Researcher: The surface this minibinder covers on its target, a YodL-like protein from Bacillales, is mostly loops, with exposed aromatic rings among charged side chains.

The target sequence is: MLKELTLPMLKQKDYDVTIFQTPEFRQKKGYKQVYRLPIKGASHEECLDHAFRSFNVPDRMPADFSGRFLSTGDIVFIDEGRRGQFYYQLKPGGWAQVNRVHIR

The starting binder, 83 residues long, is: MKEIIKGLEYMIIFYSNARSYYKMLDYKSLEDVGKYLLKKFKKMKKFSDEKLEILKKYYEKAVEHGNDKENYLEKEIEKLKNQ

In silico complex, binder last:
Amino acid sequence: MLKELTLPMLKQKDYDVTIFQTPEFRQKKGYKQVYRLPIKGASHEECLDHAFRSFNVPDRMPADFSGRFLSTGDIVFIDEGRRGQFYYQLKPGGWAQVNRVHIR
Amino acid sequence: MKEIIKGLEYMIIFYSNARSYYKMLDYKSLEDVGKYLLKKFKKMKKFSDEKLEILKKYYEKAVEHGNDKENYLEKEIEKLKNQ
């Protein structure tokens, strides 16, 4: 009847994700891009959850990732192009949106 | 020596994450923590079999420290840095 009612875009999309970490354990600034990958999700919240799991569960971890487990202080960048650029820092209690200057 | 320090740092991060972010992790069992760490170290391809055995011994000793395992690992890192 109405084929348009079953739209796949209500399910998932690929987010363009970049992981930033400082070069050394417990270093507070000087973030570097350590990995970039597409991550599926229906929202930023779901995307960030998938990112955390993918970089903390060895079975899900990319084979060529050699960085630290994704943890407190690390930054996940989601690039939505003209819809915006979003930086999230992992803090106790979850992800907090931060300004781009935090990766300096 | 620097590789062993990196391995101990990864252990500290993993234990801290398990404690702080358990809702974000799909826990199967804390008893499997050693399997996850060993699998991570093997995927990194930075550690010889000899170094993997050393890291396994550190893991086993850390488990004996219960809630003090991160402190134990921190102290061992400091010892290694001072050699």

Modeller: Every structure and binding verdict here comes from computation, not experiment.

Researcher: The first trial changes binder tyrosine 10 to phenylalanine, isoleucine 13 to aspartate and tyrosine 21 to phenylalanine. Is that predicted to be the better binder?

Modeller: No, predicted far worse, with no reliable placement. Both tyrosines lose their hydroxyls, having hydrogen-bonded to the target's Ser66 backbone and Thr72 respectively. Aspartate puts a charge where Ile13 meets target Phe25, Arg68 and Phe69. Any of these could matter.

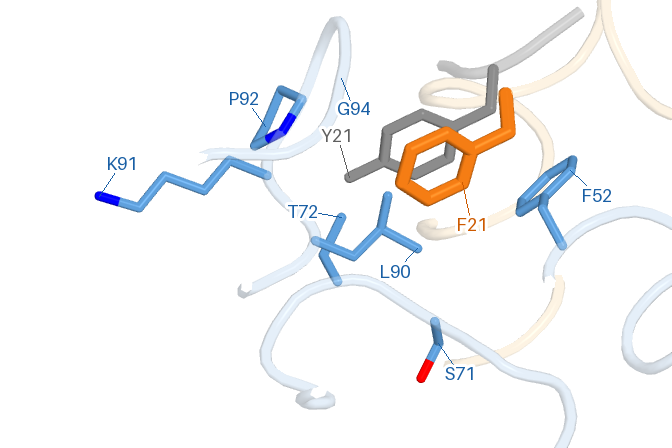
Tyrosine 21 to phenylalanine, old side chain gray and new orange, with target Phe52, Thr72 and Leu90 in blue. These views use one predicted model apiece and draw its polar contacts as dashes; the text counts only contacts that most of the models share.

Researcher: Is it neutral to change lysine 6 to glutamine, isoleucine 13 to lysine and glutamate 74 to glutamine?

Modeller: No, it is predicted to be very detrimental, and the pose is uncertain. The glutamines cannot keep the salt bridges to target Glu24 and Arg26, and Lys13 would sit near the target's positive Arg68.

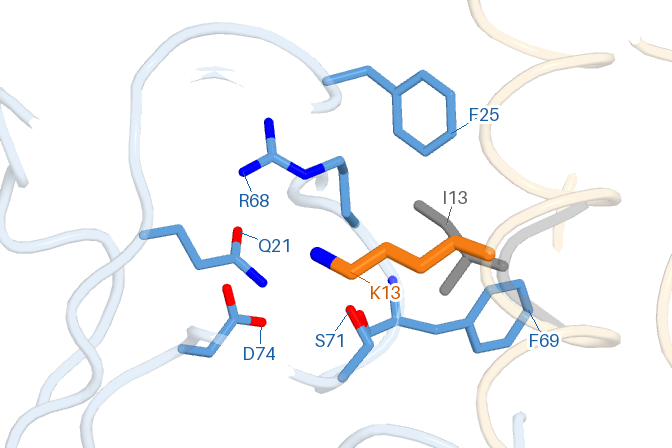
Isoleucine 13 to lysine, overlaid on the earlier pose, with target Phe25, Arg68 and Phe69.

Researcher: Does binding tighten with isoleucine 13 to tyrosine, tyrosine 36 to glutamate and lysine 40 to methionine?

Modeller: No, modelled binding is much weaker, without a settled arrangement. Tyrosine may crowd position 13. Glutamate replaces a ring resting on target Pro58, near acidic Asp59, and methionine cannot reproduce Lys40's hydrogen bond to the target's Gly67 backbone.

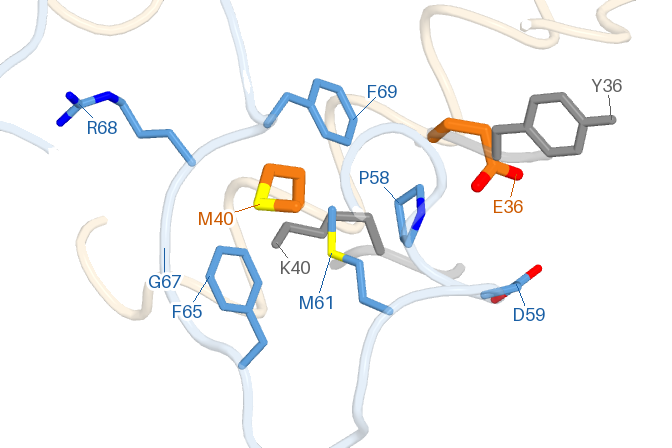
Lysine 40 to methionine and tyrosine 36 to glutamate, with target Pro58, Asp59 and Gly67.

Researcher: Do aspartate 26 to proline, lysine 39 to histidine and lysine 40 to phenylalanine hurt or help?

Modeller: They help in the prediction, and all carry forward. Asp26 only grazes target Arg53, whereas Pro26 rests on target Val57. Phe40 gives up the Gly67 bond but lies against target Pro58, Met61 and Phe69, a nonpolar patch that plausibly suits a ring. Position 39 loses its salt bridge to target Asp59, while binder Lys43 gains one. The credit cannot be divided.

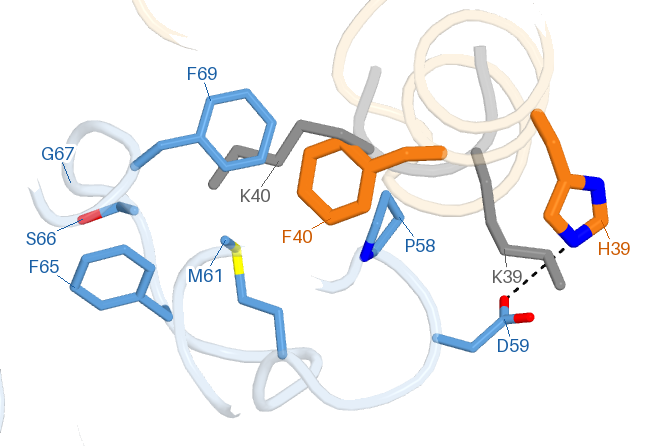
Lysine 40 to phenylalanine and lysine 39 to histidine, with target Pro58, Asp59, Met61 and Phe69.

Researcher: Which way do tyrosine 36 to phenylalanine and phenylalanine 40 to isoleucine move binding?

Modeller: Sharply downward, as computed, with no dependable pose. Both original rings touch target Pro58. Branched isoleucine may cover that patch poorly, though losing Tyr36's hydroxyl could also count.

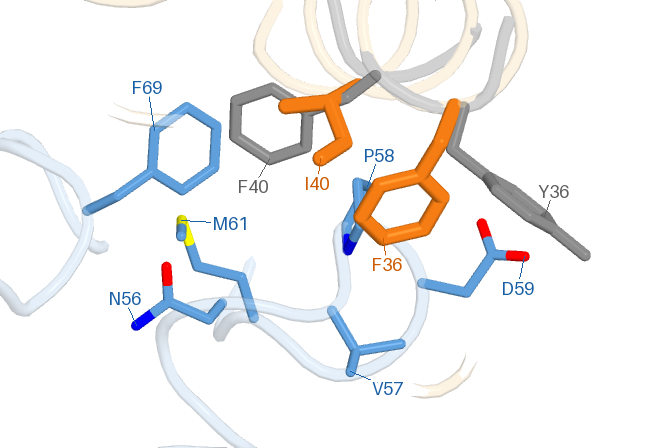
Phenylalanine 40 to isoleucine and tyrosine 36 to phenylalanine, overlaid on the earlier pose, with target Pro58, Met61 and Phe69.

Researcher: Do isoleucine 13 to methionine and tyrosine 21 to lysine make a better binder?

Modeller: No, predicted far worse, and its position is unclear. Lysine removes the ring lying on target Phe52 and Leu90, while flexible methionine may fit target Phe25 and Phe69 less snugly than isoleucine.

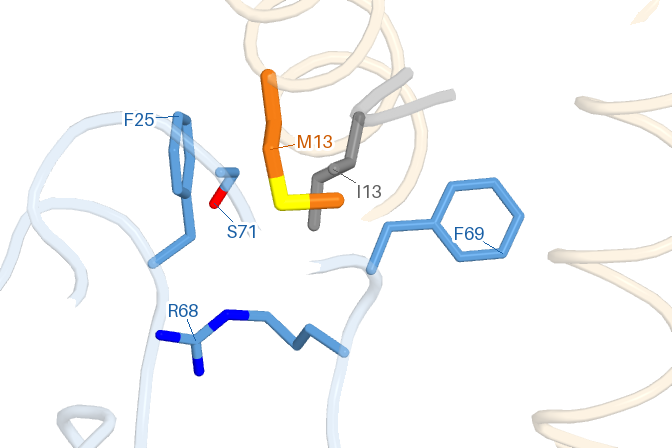
Isoleucine 13 to methionine, with target Phe25, Arg68 and Phe69.

Researcher: Are serine 20 to asparagine and methionine 44 to isoleucine neutral?

Modeller: No, they are predicted to be beneficial, and both stay. Neither old residue holds a steady contact in the preceding design. Ile44 now meets target Met61, perhaps extending the nonpolar patch, and Asn20 brushes target Thr72 and Pro92. Binder Asn17 also gains a hydrogen bond to target Ser71.

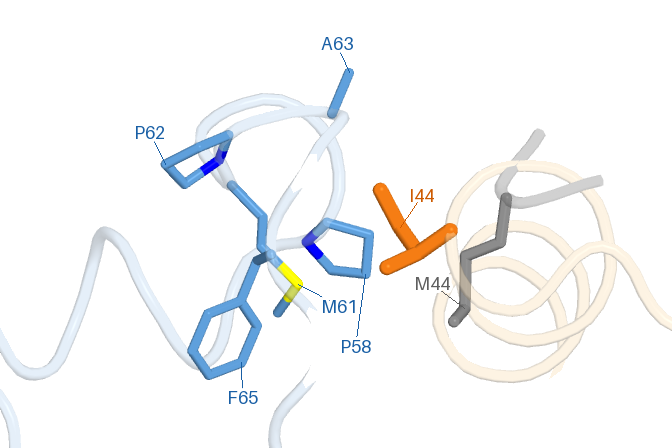
Methionine 44 to isoleucine, with target Met61, Pro62 and Phe65.

Researcher: With isoleucine 44 to tryptophan and lysine 46 to methionine, is binding tighter than in the best design so far?

Modeller: No, it is expected to be much weaker. Tryptophan reaches beyond target Met61 to Pro62 and Ala63, while position 46 loses its faint touch on Ala63. However, binder His39 loses target Pro58 and Asp59, and Asn17 its Ser71 bond, so the added bulk may disturb the fit.

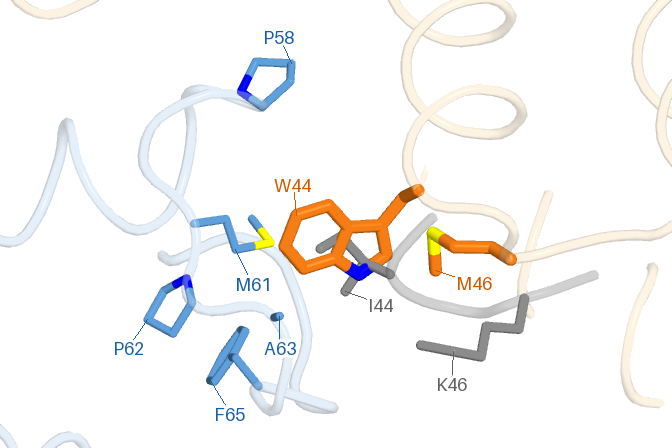
Isoleucine 44 to tryptophan and lysine 46 to methionine, with target Met61, Pro62 and Ala63.

Researcher: Do asparagine 20 to valine and glutamate 74 to leucine help or hurt?

Modeller: They hurt predicted binding badly, leaving no trustworthy pose. Leucine cannot form the salt bridge to target Arg26. Asn20 has little contact to lose, but valine generally suits helices poorly.

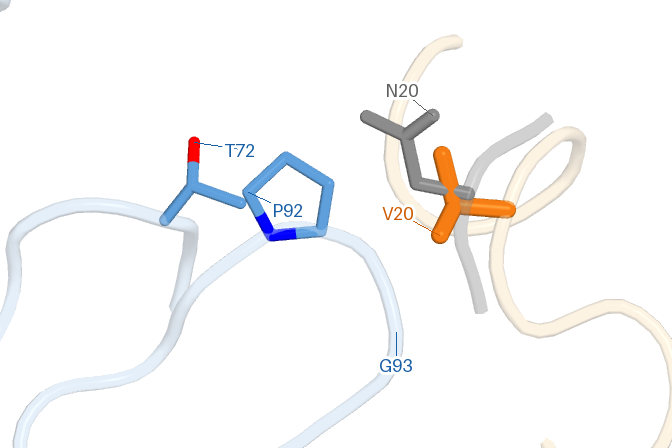
Asparagine 20 to valine, with target Thr72, Pro92 and Gly93.

Researcher: Where do leucine 25 to tyrosine and lysine 45 to serine take binding?

Modeller: Far downward in the prediction, with the docking unresolved. Leu25 lies against target Phe52 and Asn56, and Lys45 hydrogen-bonds to the target backbone at Ser66 and Gly67. Serine is probably too short for that, while tyrosine's share is unknown.

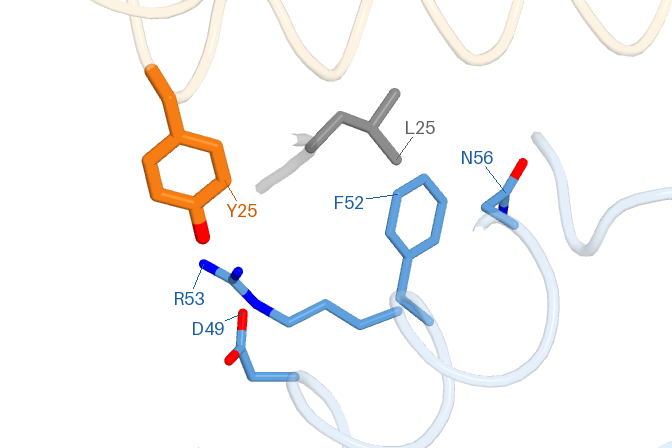
Leucine 25 to tyrosine, overlaid on the earlier pose, with target Phe52 and Asn56.

Researcher: Is the binder better with asparagine 17 to lysine, phenylalanine 40 to lysine and lysine 45 to glutamate?

Modeller: No, predicted far worse, with no convincing complex. Asn17 hydrogen-bonds to target Asn56, Ser71 and the Leu70 backbone, a network lysine is unlikely to match. The Phe40 ring also goes, and glutamate cannot donate Lys45's hydrogen bonds.

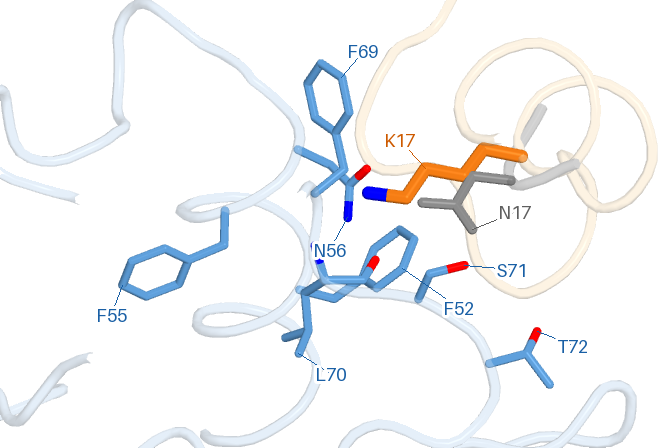
Asparagine 17 to lysine, overlaid on the earlier pose, with target Asn56, Leu70 and Ser71.

Researcher: Are tyrosine 21 to glutamine, methionine 24 to glycine and histidine 39 to lysine neutral together?

Modeller: No, they are strongly detrimental as modelled, and placement is doubtful. Tyr21 and Met24 both cover target Phe52, which glutamine and glycine probably leave exposed. His39 contacts target Pro58 and Asp59, but lysine's effect there cannot be separated.

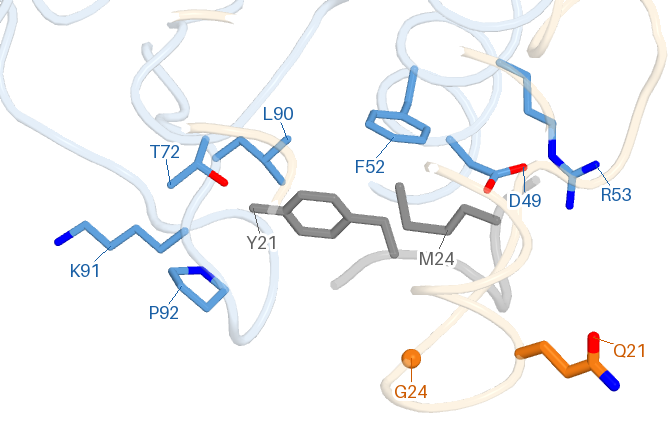
Tyrosine 21 to glutamine and methionine 24 to glycine, overlaid on the earlier pose, with target Phe52, Arg53 and Thr72.

Researcher: Do methionine 24 to isoleucine and tyrosine 36 to leucine tighten binding?

Modeller: No, computed binding is much weaker. Ile24 keeps target Phe52 and adds packing on Asp49 and Arg53, while Leu36 keeps target Pro58, so local contacts don't explain it. Elsewhere, binder Asn17, Tyr21 and Pro26 lose interactions.

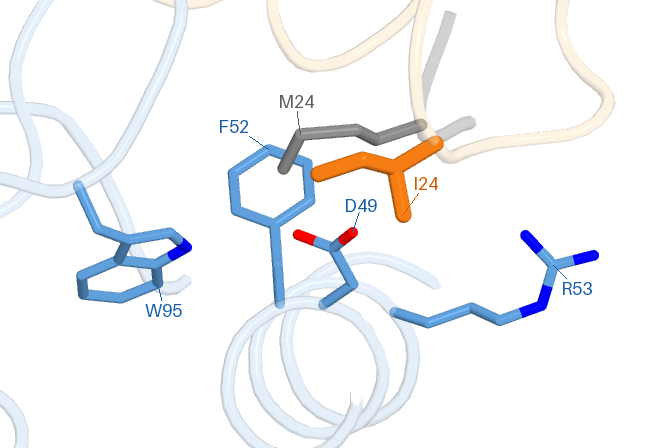
Methionine 24 to isoleucine, with target Asp49, Phe52 and Arg53.

Researcher: Does changing tyrosine 21 to serine and leucine 25 to methionine hurt or help?

Modeller: It hurts greatly in the prediction. Tyr21 spans target Phe52, Leu90, Lys91 and Pro92 and bonds to Thr72, whereas serine, presumably too small, holds nothing steadily. Met25 keeps target Phe52 but not Asn56.

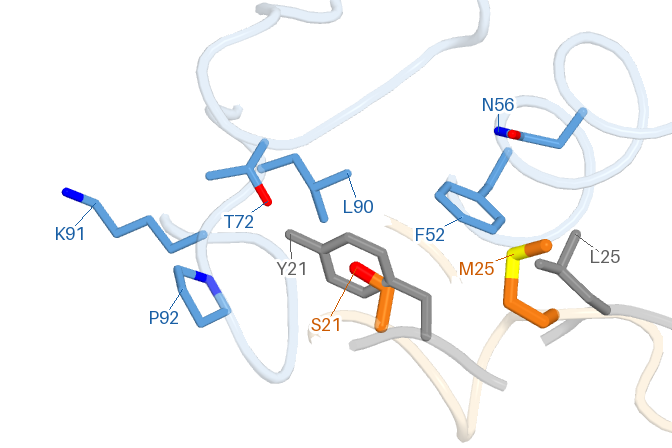
Tyrosine 21 to serine and leucine 25 to methionine, with target Phe52, Asn56, Thr72 and Leu90.

Researcher: In what direction do tyrosine 21 to lysine and methionine 24 to glycine shift binding?

Modeller: Steeply downward, as predicted, with no clear bound position. Both replace side chains covering target Phe52, and glycine may also loosen the loop where Met24's backbone bonds to target Arg53.

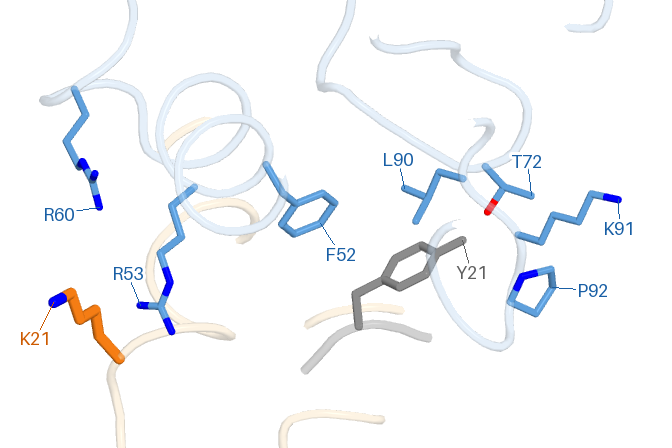
Tyrosine 21 to lysine, overlaid on the earlier pose, with target Phe52, Thr72 and Lys91.

Researcher: Do tyrosine 27 to phenylalanine and phenylalanine 40 to leucine give a better binder?

Modeller: No, predicted worse. Without its hydroxyl, position 27 loses a hydrogen bond to the target's Asn56 backbone. Leu40 still reaches target Met61 and Phe69, plus Pro58, but binder His39 and Lys45 also lose hydrogen bonding. Either change could be responsible.

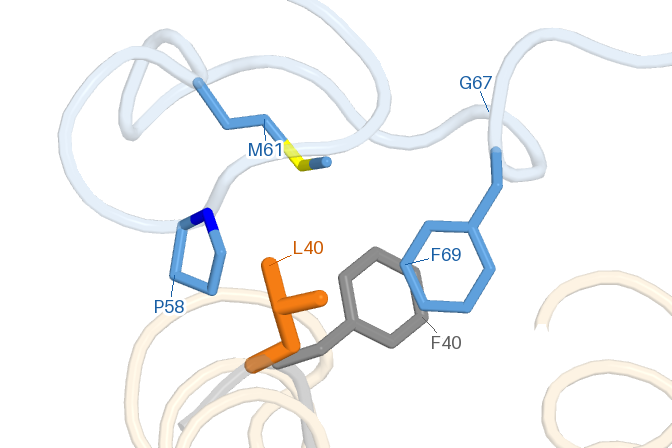
Phenylalanine 40 to leucine, with target Pro58, Met61 and Phe69.

Researcher: Are leucine 25 to tryptophan and histidine 39 to lysine neutral?

Modeller: No, they are beneficial as modelled, and both are kept. Lys39 turns a hydrogen bond with target Asp59 into a salt bridge. Trp25 stays on target Phe52 but leaves Asn56. Nearby, binder Met24 gains target Trp95 and binder Tyr27 gains target Val57, though some contacts elsewhere lapse. Charge pairing and loop packing may both contribute.

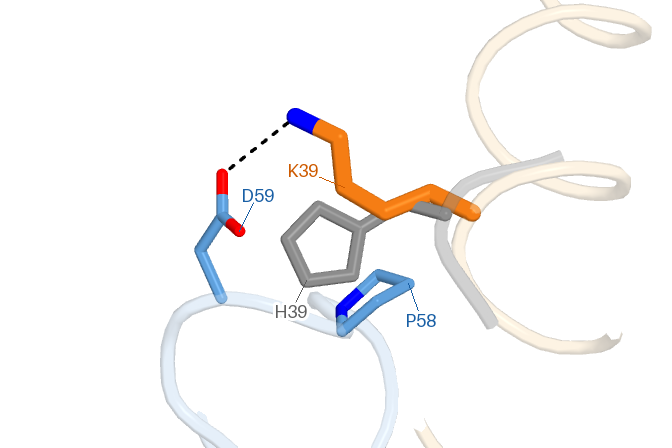
Histidine 39 to lysine, with target Pro58 and Asp59.

Researcher: Which design ranks highest overall?

Modeller: That last variant, predicted to bind far better than the start: MKEIIKGLEYMIIFYSNARNYYKMWPYKSLEDVGKYLLKFFKKIKKFSDEKLEILKKYYEKAVEHGNDKENYLEKEIEKLKNQ

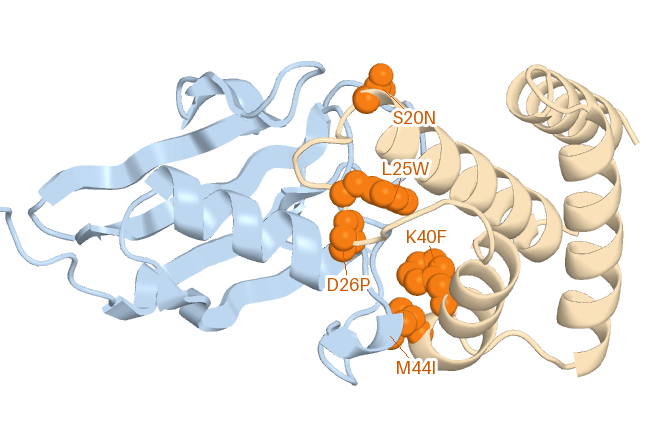
The final complex, target pale blue and binder pale orange, with side chains that differ from the start as orange spheres.

Researcher: What does this target want from a binder?

Modeller: The predictions favor nonpolar cover for its exposed rings: binder Ile13 against target Phe25 and Phe69, and binder Tyr21, Met24 and Trp25 around target Phe52. They also favor binder Phe40 and Ile44 on target Met61, and binder Pro26 on target Val57.

Around that packing, they favor hydrogen bonds from binder Asn17, Tyr21, Tyr27 and Lys45, and charges at binder Lys6, Lys39 and Glu74 opposite target Glu24, Asp59 and Arg26.

Because the changes come in groups, each warning is an inference: avoid charge at position 13, replacing Tyr21 or Tyr36, glycine at 24, excess bulk at 44, and stripping away those polar partners.